Scientist: The target is a phosphoesterase from Anoxynatronum.

Target sequence: MKIGLISDTHGDFHSMQQALELLRDTDCILHAGDLYQDSRWLSTQTHQQIEAVIGNGDPVTAGPDHQLLKLDHLNILLCHGHIQRVQHSLTSLYYFGLEKTADVVIFGHTHVPLVLQQGLVIINPGSTSRPRSEHGCTCGILETGTDSAVTLLSLTTGQPVVYQPLQFQ

Starting binder sequence: HSLRLALRLQRLVQRAIQEYARSNGVDFIFMLLVLLDDDNNTITVYVIVDGSNDDEARTIERLVRQALSHQSRKVRVRILNQNARQ

Structure prediction before any mutation:
């Protein structure tokens, strides 16, 4: 199964269209917030199901602050990370993932692409529009199944900037 | 639940790194993850950095160990470099 990962789109339709082109062969898309309403626009541009959460830039009533999704036998925790204060630390986020019995935690907020595999798998696809990393604007693909991996992609080049094989129990 | 202790240890480490950076005029861009393993009586501190070299990594490891020097648990330090400089 191929799962598209996108976050921190901040209403930039051009970069969202670039991301959708890279994610065209994915089975679904997860949007990690900022802005939740961008998932509605994305839904008008593609037929993949899109799951989304609110970020710190969204009204608290606009949508859920997290979702626990079961995709291809994986428990995936989707949240933005602002409640877990991920600007400087992943500690609260990691323990939230443990509480929810997650295999994977998808988050955003920092605008920095990150993959960490330390018990849990923790993934930030970065920002499509407002990067705070040398990698520039990014999105991601999580592949599940026999040869599980995560790939984070540059919107500028269309090439991987992070590739990490994954192991799940 | 070990979250409360993990967050307290995280604050000690974060303060130590930030104080050193201020006093020495250096800028460490980092993110922390503090995990407690009660079964092995171990604290593991992951320091996720962007573009750190070997000297910076050794400095960060020393600061983490000094910040946690009064803990009775075994301390493991792992420096994870997202963008290694050549």
């Amino acid at each position: 199964m191929k799962i598209g990962l996108i976050s921190d789109t901040h209403g930039d339709f051009h970069s969202m269209q670039q991301a959708l082109e890279l994610l065209r062969d994915t089975d679904c898309i997860l949007h990690a917030g900022d802005l939740y309403q961008d998932s509605r626009w994305l839904s008008t541009q593609t037929h993949q199901q899109i799951e989304a959460v609110i970020g710190n830039g969204d009204p608290v009533t606009a949508g859920p602050d997290h979702q626990l999704l079961k995709l291809d036998h994986l428990n995936i925790l989707l949240c933005h990370g602002h409640i877990q204060r991920v600007q400087h630390s992943l500690t609260s986020l990691y323990y939230f993932g443990l509480e929810k019995t997650a295999d994977v935690v998808i988050f955003g907020h920092t605008h920095v692409p990150l993959v960490l595999q330390q018990g849990l798998v923790i993934i930030n696809p970065g920002s499509t529009s407002r990067p705070r990393s040398e990698h520039g604007c990014t999105c991601g693909i999580l592949e599940t199944g026999t040869d599980s991996a995560v790939t984070l992609l540059s919107l500028t080049t269309g090439q991987p900037v992070v590739y990490q094989p994954l192991q799940f129990q | 639940h070990s979250l409360r202790l993990a967050l307290r240890l995280q604050r000690l480490v974060q303060r130590a790194i930030q104080e050193y950076a201020r006093s020495n005029g250096v800028d460490f861009i980092f993110m922390l993850l503090v995990l407690l393993d009660d079964d092995n009586n171990t604290i593991t501190v992951y320091v996720i950095v962007d573009g750190s070299n070997d000297d910076e990594a050794r400095t960060i490891e020393r600061l983490v160990r000094q910040a946690l020097s009064h803990q009775s648990r075994k301390v493991r330090v792992r420096i994870l470099n997202q963008n290694a400089r050549q």

Colleague: All structures and binding outcomes here are computed predictions, not measurements.

Scientist: What happens with asparagine in place of the binder's Leu3 and isoleucine in place of Ala6?

Colleague: Predicted affinity decreases sharply. Both original helix residues rest against the target's Tyr95. Ile6 keeps that contact and reaches target Thr91, but Asn3 finds no lasting partner, and binder Leu7 loses Thr91. Polar asparagine probably covers an aromatic ring poorly, though the two effects aren't separated.

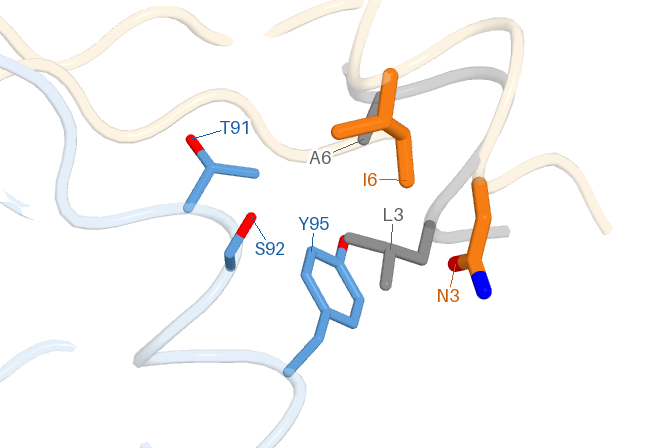
Asn3 and Ile6 near target Thr91, Ser92 and Tyr95, with old side chains gray, new ones orange and target residues blue. The close-ups each come from a single predicted structure, whose polar contacts are dashed; the text follows the consensus of the predictions, so the two can differ.

Scientist: And valine in place of Ala6, with proline in place of Leu33?

Colleague: That variant underperforms badly in silico, and its position on the target is too uncertain to read contacts from. Leu33 normally lies in the binder's first strand, against target Leu90 and Tyr94. Proline lacks a backbone NH and may disrupt that strand, whose neighboring residues hydrogen-bond to the target.

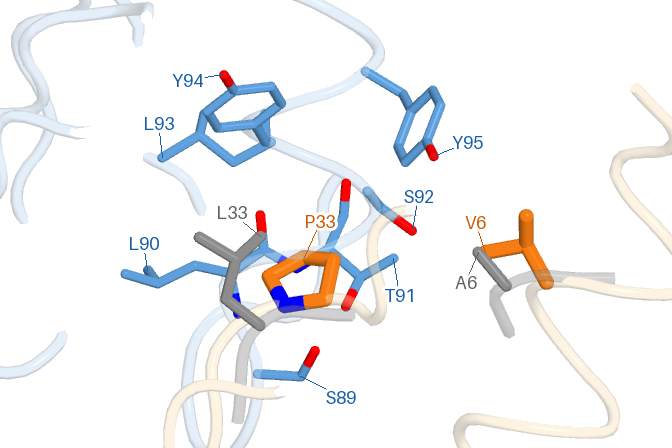
Pro33 and Val6, superimposed on the earlier design's pose, beside target Ser89 through Tyr95.

Scientist: How about glutamate in place of Gln10 and isoleucine in place of Gln82?

Colleague: The pair is predicted to boost binding and becomes the current lead. On the helix, Glu10 retains glutamine's hydrogen bonds to target Ser89 and Thr91, and a carboxylate may accept them more strongly from those hydroxyls. In the loop, Gln82's bond to the target's Pro113 backbone and contact with Leu114 give way to Ile82 grazing Val112 and His135. Either substitution could be responsible.

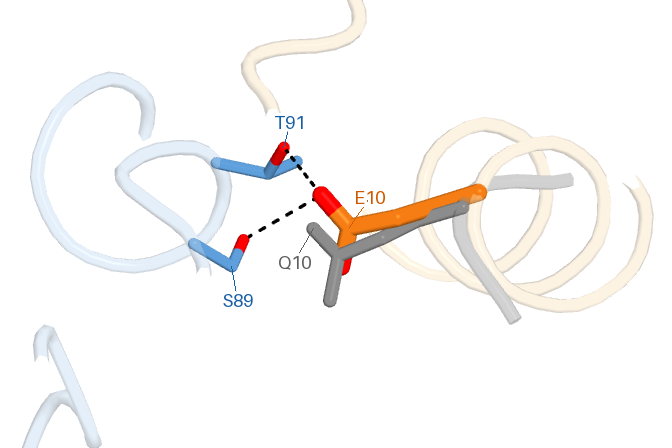
Glu10 with target Ser89 and Thr91.

Scientist: Building on that, what does arginine in place of Asn83 do?

Colleague: Predicted affinity is essentially unchanged, so the current lead stays. This loop position trades a hydrogen bond to target His135 for a salt bridge with Glu134, perhaps an even exchange.

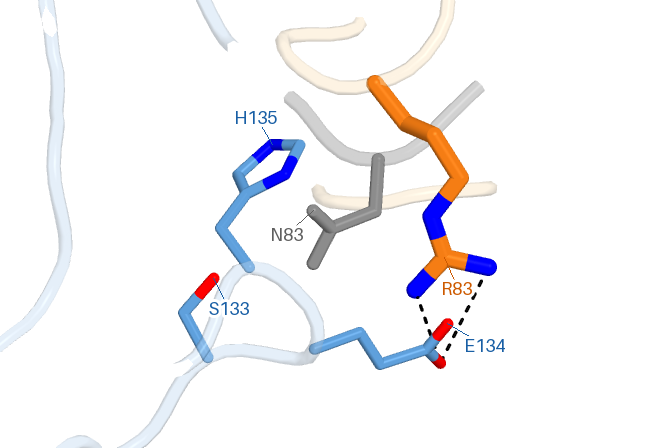
Arg83 near target Ser133, Glu134 and His135.

Scientist: What about valine in place of Leu33 and histidine in place of Asn83?

Colleague: Together they are computed to be unfavorable. His83 sits against target Glu134 and His135, bonding to the former's backbone instead of to His135. Val33 still touches target Leu90 but loses Tyr94, and binder Met31 and Leu32 let go of target His88. I suspect the shorter side chain loosens the strand's fit, though histidine may contribute.

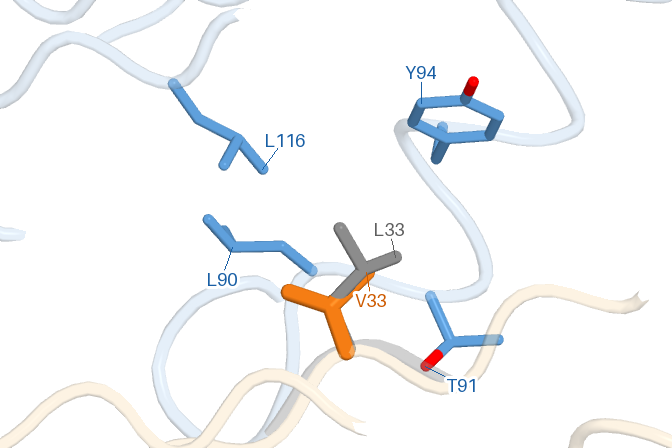
Val33 among target Leu90, Thr91, Tyr94 and Leu116.

Scientist: Suppose we take isoleucine in place of Leu36?

Colleague: It performs on a par with the current lead in silico. This strand residue hydrogen-bonds to target Tyr95 through its own backbone, which isoleucine does equally well.

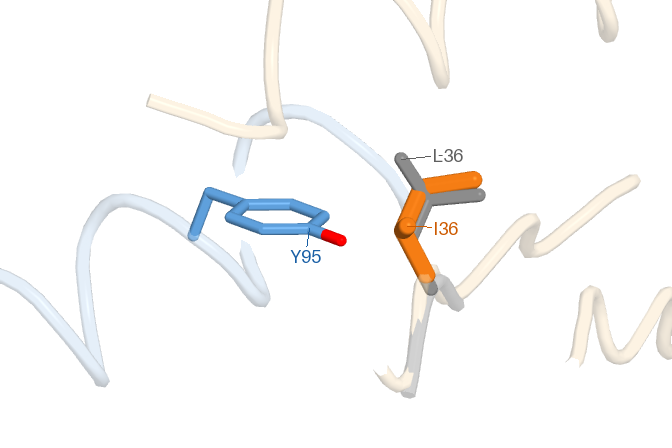
Ile36 beside target Tyr95.

Scientist: And valine in place of Ala6, plus phenylalanine in place of Leu35?

Colleague: The combination is computed to be neutral. Val6 adds target Thr91 to its Tyr95 contact, while binder Leu3 loses Thr91. On the strand, Phe35 keeps leucine's partners, target Tyr94 and Gln118, and adds Tyr95, without overall benefit. Since valine is tolerated here, proline looks the likelier cause of the earlier drop.

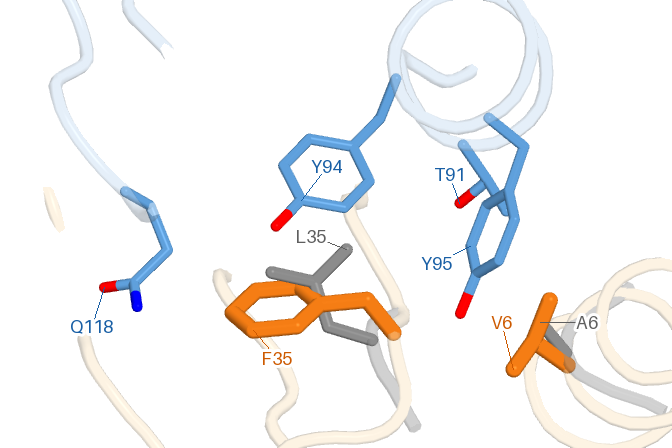
Phe35 and Val6 with target Thr91, Tyr94, Tyr95 and Gln118.

Scientist: What comes of phenylalanine in place of Leu3 and histidine in place of Ala6?

Colleague: They are predicted to diminish binding greatly. Leu3 lies against target Thr91 and Tyr95, whereas Phe3 only brushes Ser92. His6 touches Thr91 and hydrogen-bonds to Tyr95, but binder Leu36 loses its backbone bond to that tyrosine, and Leu7 loses Thr91. The rings may be too bulky for the helix to settle here.

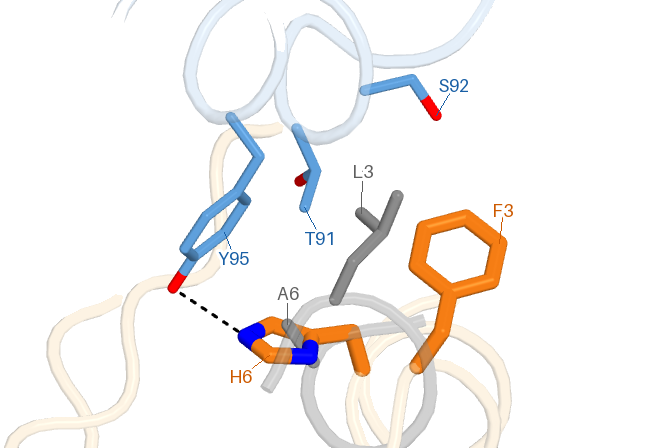
Phe3 and His6 near target Thr91, Ser92 and Tyr95.

Scientist: How does isoleucine in place of Leu36 fare alongside leucine in place of Tyr46?

Colleague: Predicted affinity holds steady. Ile36 again keeps the backbone bond to target Tyr95. On the second strand, Leu46 gives up tyrosine's contact and hydrogen bond with target Gln118 and leans on Leu116 instead. Binder Arg78 now bonds to Gln118, which may compensate.

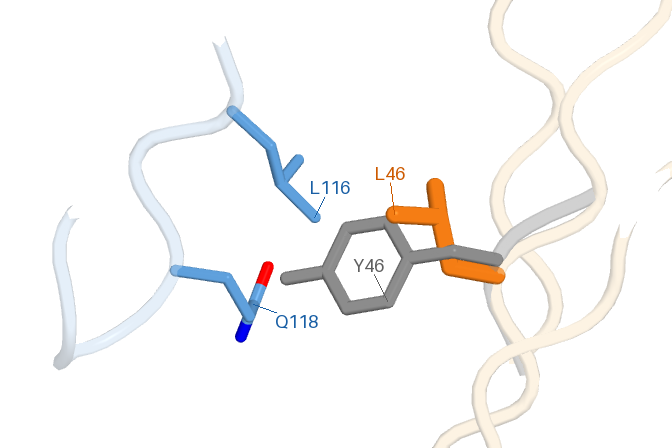
Leu46 with target Leu116 and Gln118.

Scientist: What about alanine in place of Leu35?

Colleague: This variant outperforms the current lead in silico and takes over. Alanine still touches target Tyr94 and Gln118, and new contacts appear on the binder's other strands: Thr44 meets Gln118, Tyr46 bonds to the backbone of Gln117, and Leu80 reaches Leu116. The smaller side chain probably lets the sheet sit closer to the target.

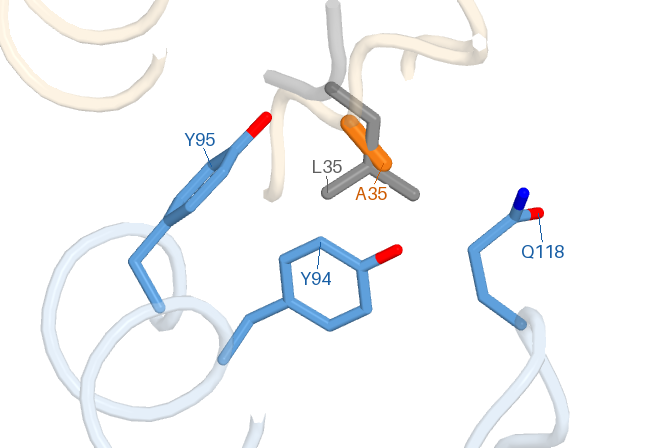
Ala35 beside target Tyr94, Tyr95 and Gln118.

Scientist: From there, does phenylalanine in place of Ile29 matter?

Colleague: Predicted affinity hardly moves. Neither side chain at this first-strand position holds a contact with the target. Binder Met31 loses its contacts with target Ser89 and Leu90, at no evident cost.

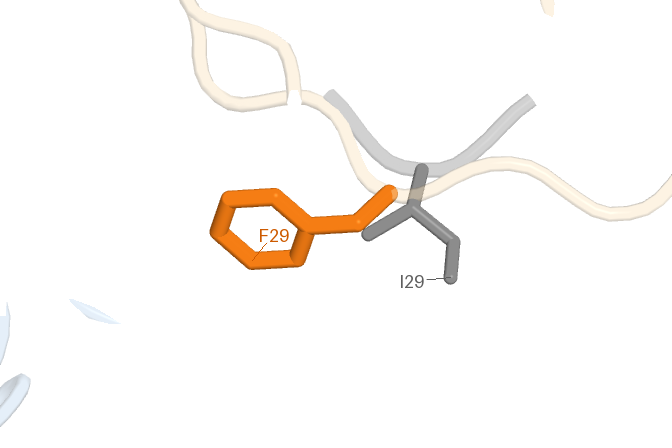
Phe29, with no target residue near enough to show.

Scientist: And arginine in place of Ala35, with leucine in place of Arg85?

Colleague: Predicted affinity decreases. In the loop, Leu85 settles against target Val161 and Val162, where arginine only skims His135, Pro160 and Val161. Arg35 hydrogen-bonds to target Tyr94 but loses Gln118. Binder Thr44 also loses Gln118, and Tyr46 loses Leu116 and Gln117. The long, charged side chain plausibly undoes the close approach that alanine allows.

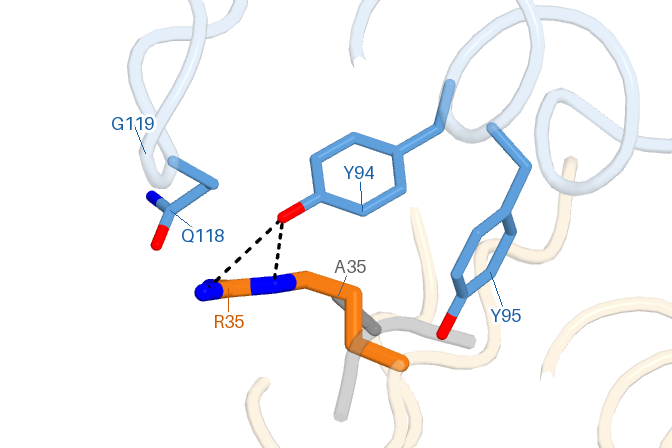
Arg35 near target Tyr94, Tyr95, Gln118 and Gly119.

Scientist: What happens with aspartate in place of Glu10 and isoleucine in place of Leu36?

Colleague: The variant matches the current lead in silico without displacing it. The shorter carboxylate still hydrogen-bonds to target Ser89 and Thr91, and Ile36 preserves the backbone bond to Tyr95.

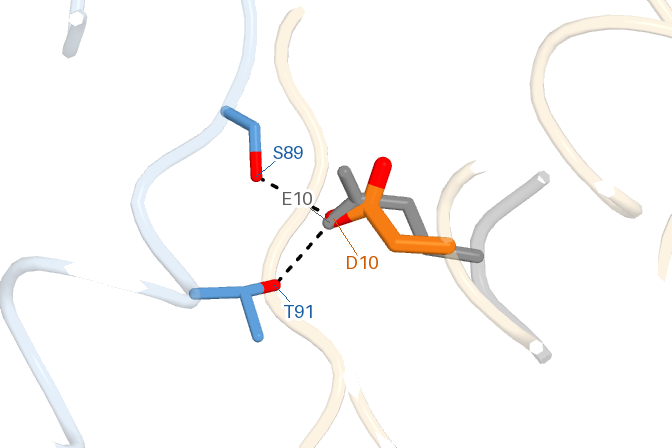
Asp10 with target Ser89 and Thr91.

Scientist: And aspartate in place of Glu10, paired with glutamate in place of Gln18?

Colleague: That is computed to be neutral too. Asp10 keeps the same partners, and helix position 18 has no persistent target contact before or after. As in the previous variant, binder Gln14 gains a bond to the backbone of target His88, with no apparent advantage.

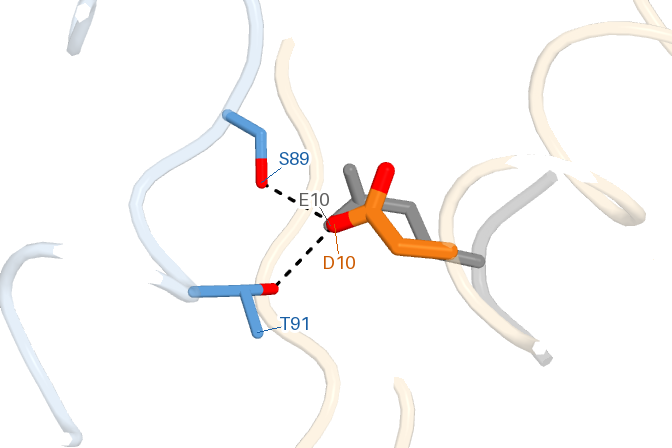
Asp10 beside target Ser89 and Thr91.

Scientist: What about glutamate in place of Gln18 with leucine in place of Arg85?

Colleague: Predicted binding stays about level. Glu18 remains off the interface, and Leu85 exchanges arginine's glancing contacts for a firmer one with target Val161. Its tolerance here points toward Arg35 as the cause of the earlier decrease.

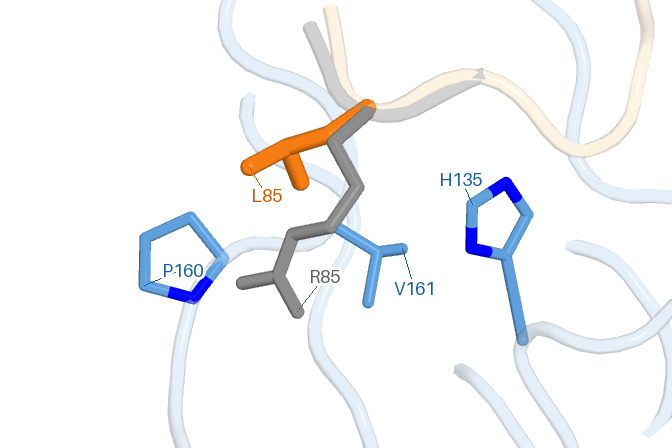
Leu85 near target His135, Pro160 and Val161.

Scientist: Which design comes out best overall?

Colleague: The one carrying Glu10, Ala35 and Ile82. It outperforms the starting binder in silico, and its interface is modelled with confidence.

Final binder sequence: HSLRLALRLERLVQRAIQEYARSNGVDFIFMLLVALDDDNNTITVYVIVDGSNDDEARTIERLVRQALSHQSRKVRVRILNINARQ

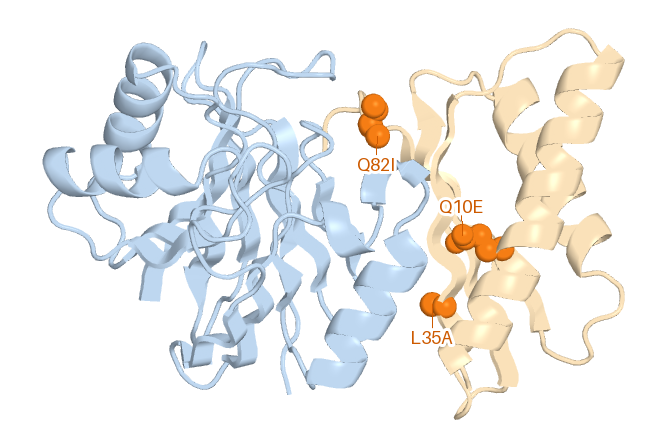
The final complex, with the target pale blue, the binder pale orange and side chains that differ from the start as orange spheres.

Scientist: So what does this target want from a binder?

Colleague: The predictions favor a helix and a strand working together along the target's Ser89 to Tyr95 stretch. On the binder's helix, they favor Leu3 and a compact residue at 6, alanine or valine, against Tyr95, with Leu7 against Thr91. Position 10 suits a hydrogen-bond acceptor for Ser89 and Thr91, and glutamate and aspartate serve equally.

On the binder's strand, the backbones of 32, 34 and 36 hydrogen-bond to target Leu90, Thr91 and Tyr95, while Leu33 covers Leu90, Tyr94 and Leu116. The clearest single lesson is alanine at 35, which appears to let binder Thr44, Tyr46 and Leu80 close in on target Leu116 through Gln118. Binder Ile48 and Ile82 add nonpolar contact with target Leu114 and Val112 respectively, while positions 18, 29 and 85 seem tolerant.

The predictions argue against asparagine or phenylalanine at 3, isoleucine or histidine at 6, proline or valine at 33, and arginine at 35, though each appears only alongside another substitution. An extra hydrogen bond seems a poor bargain when it costs the surrounding fit.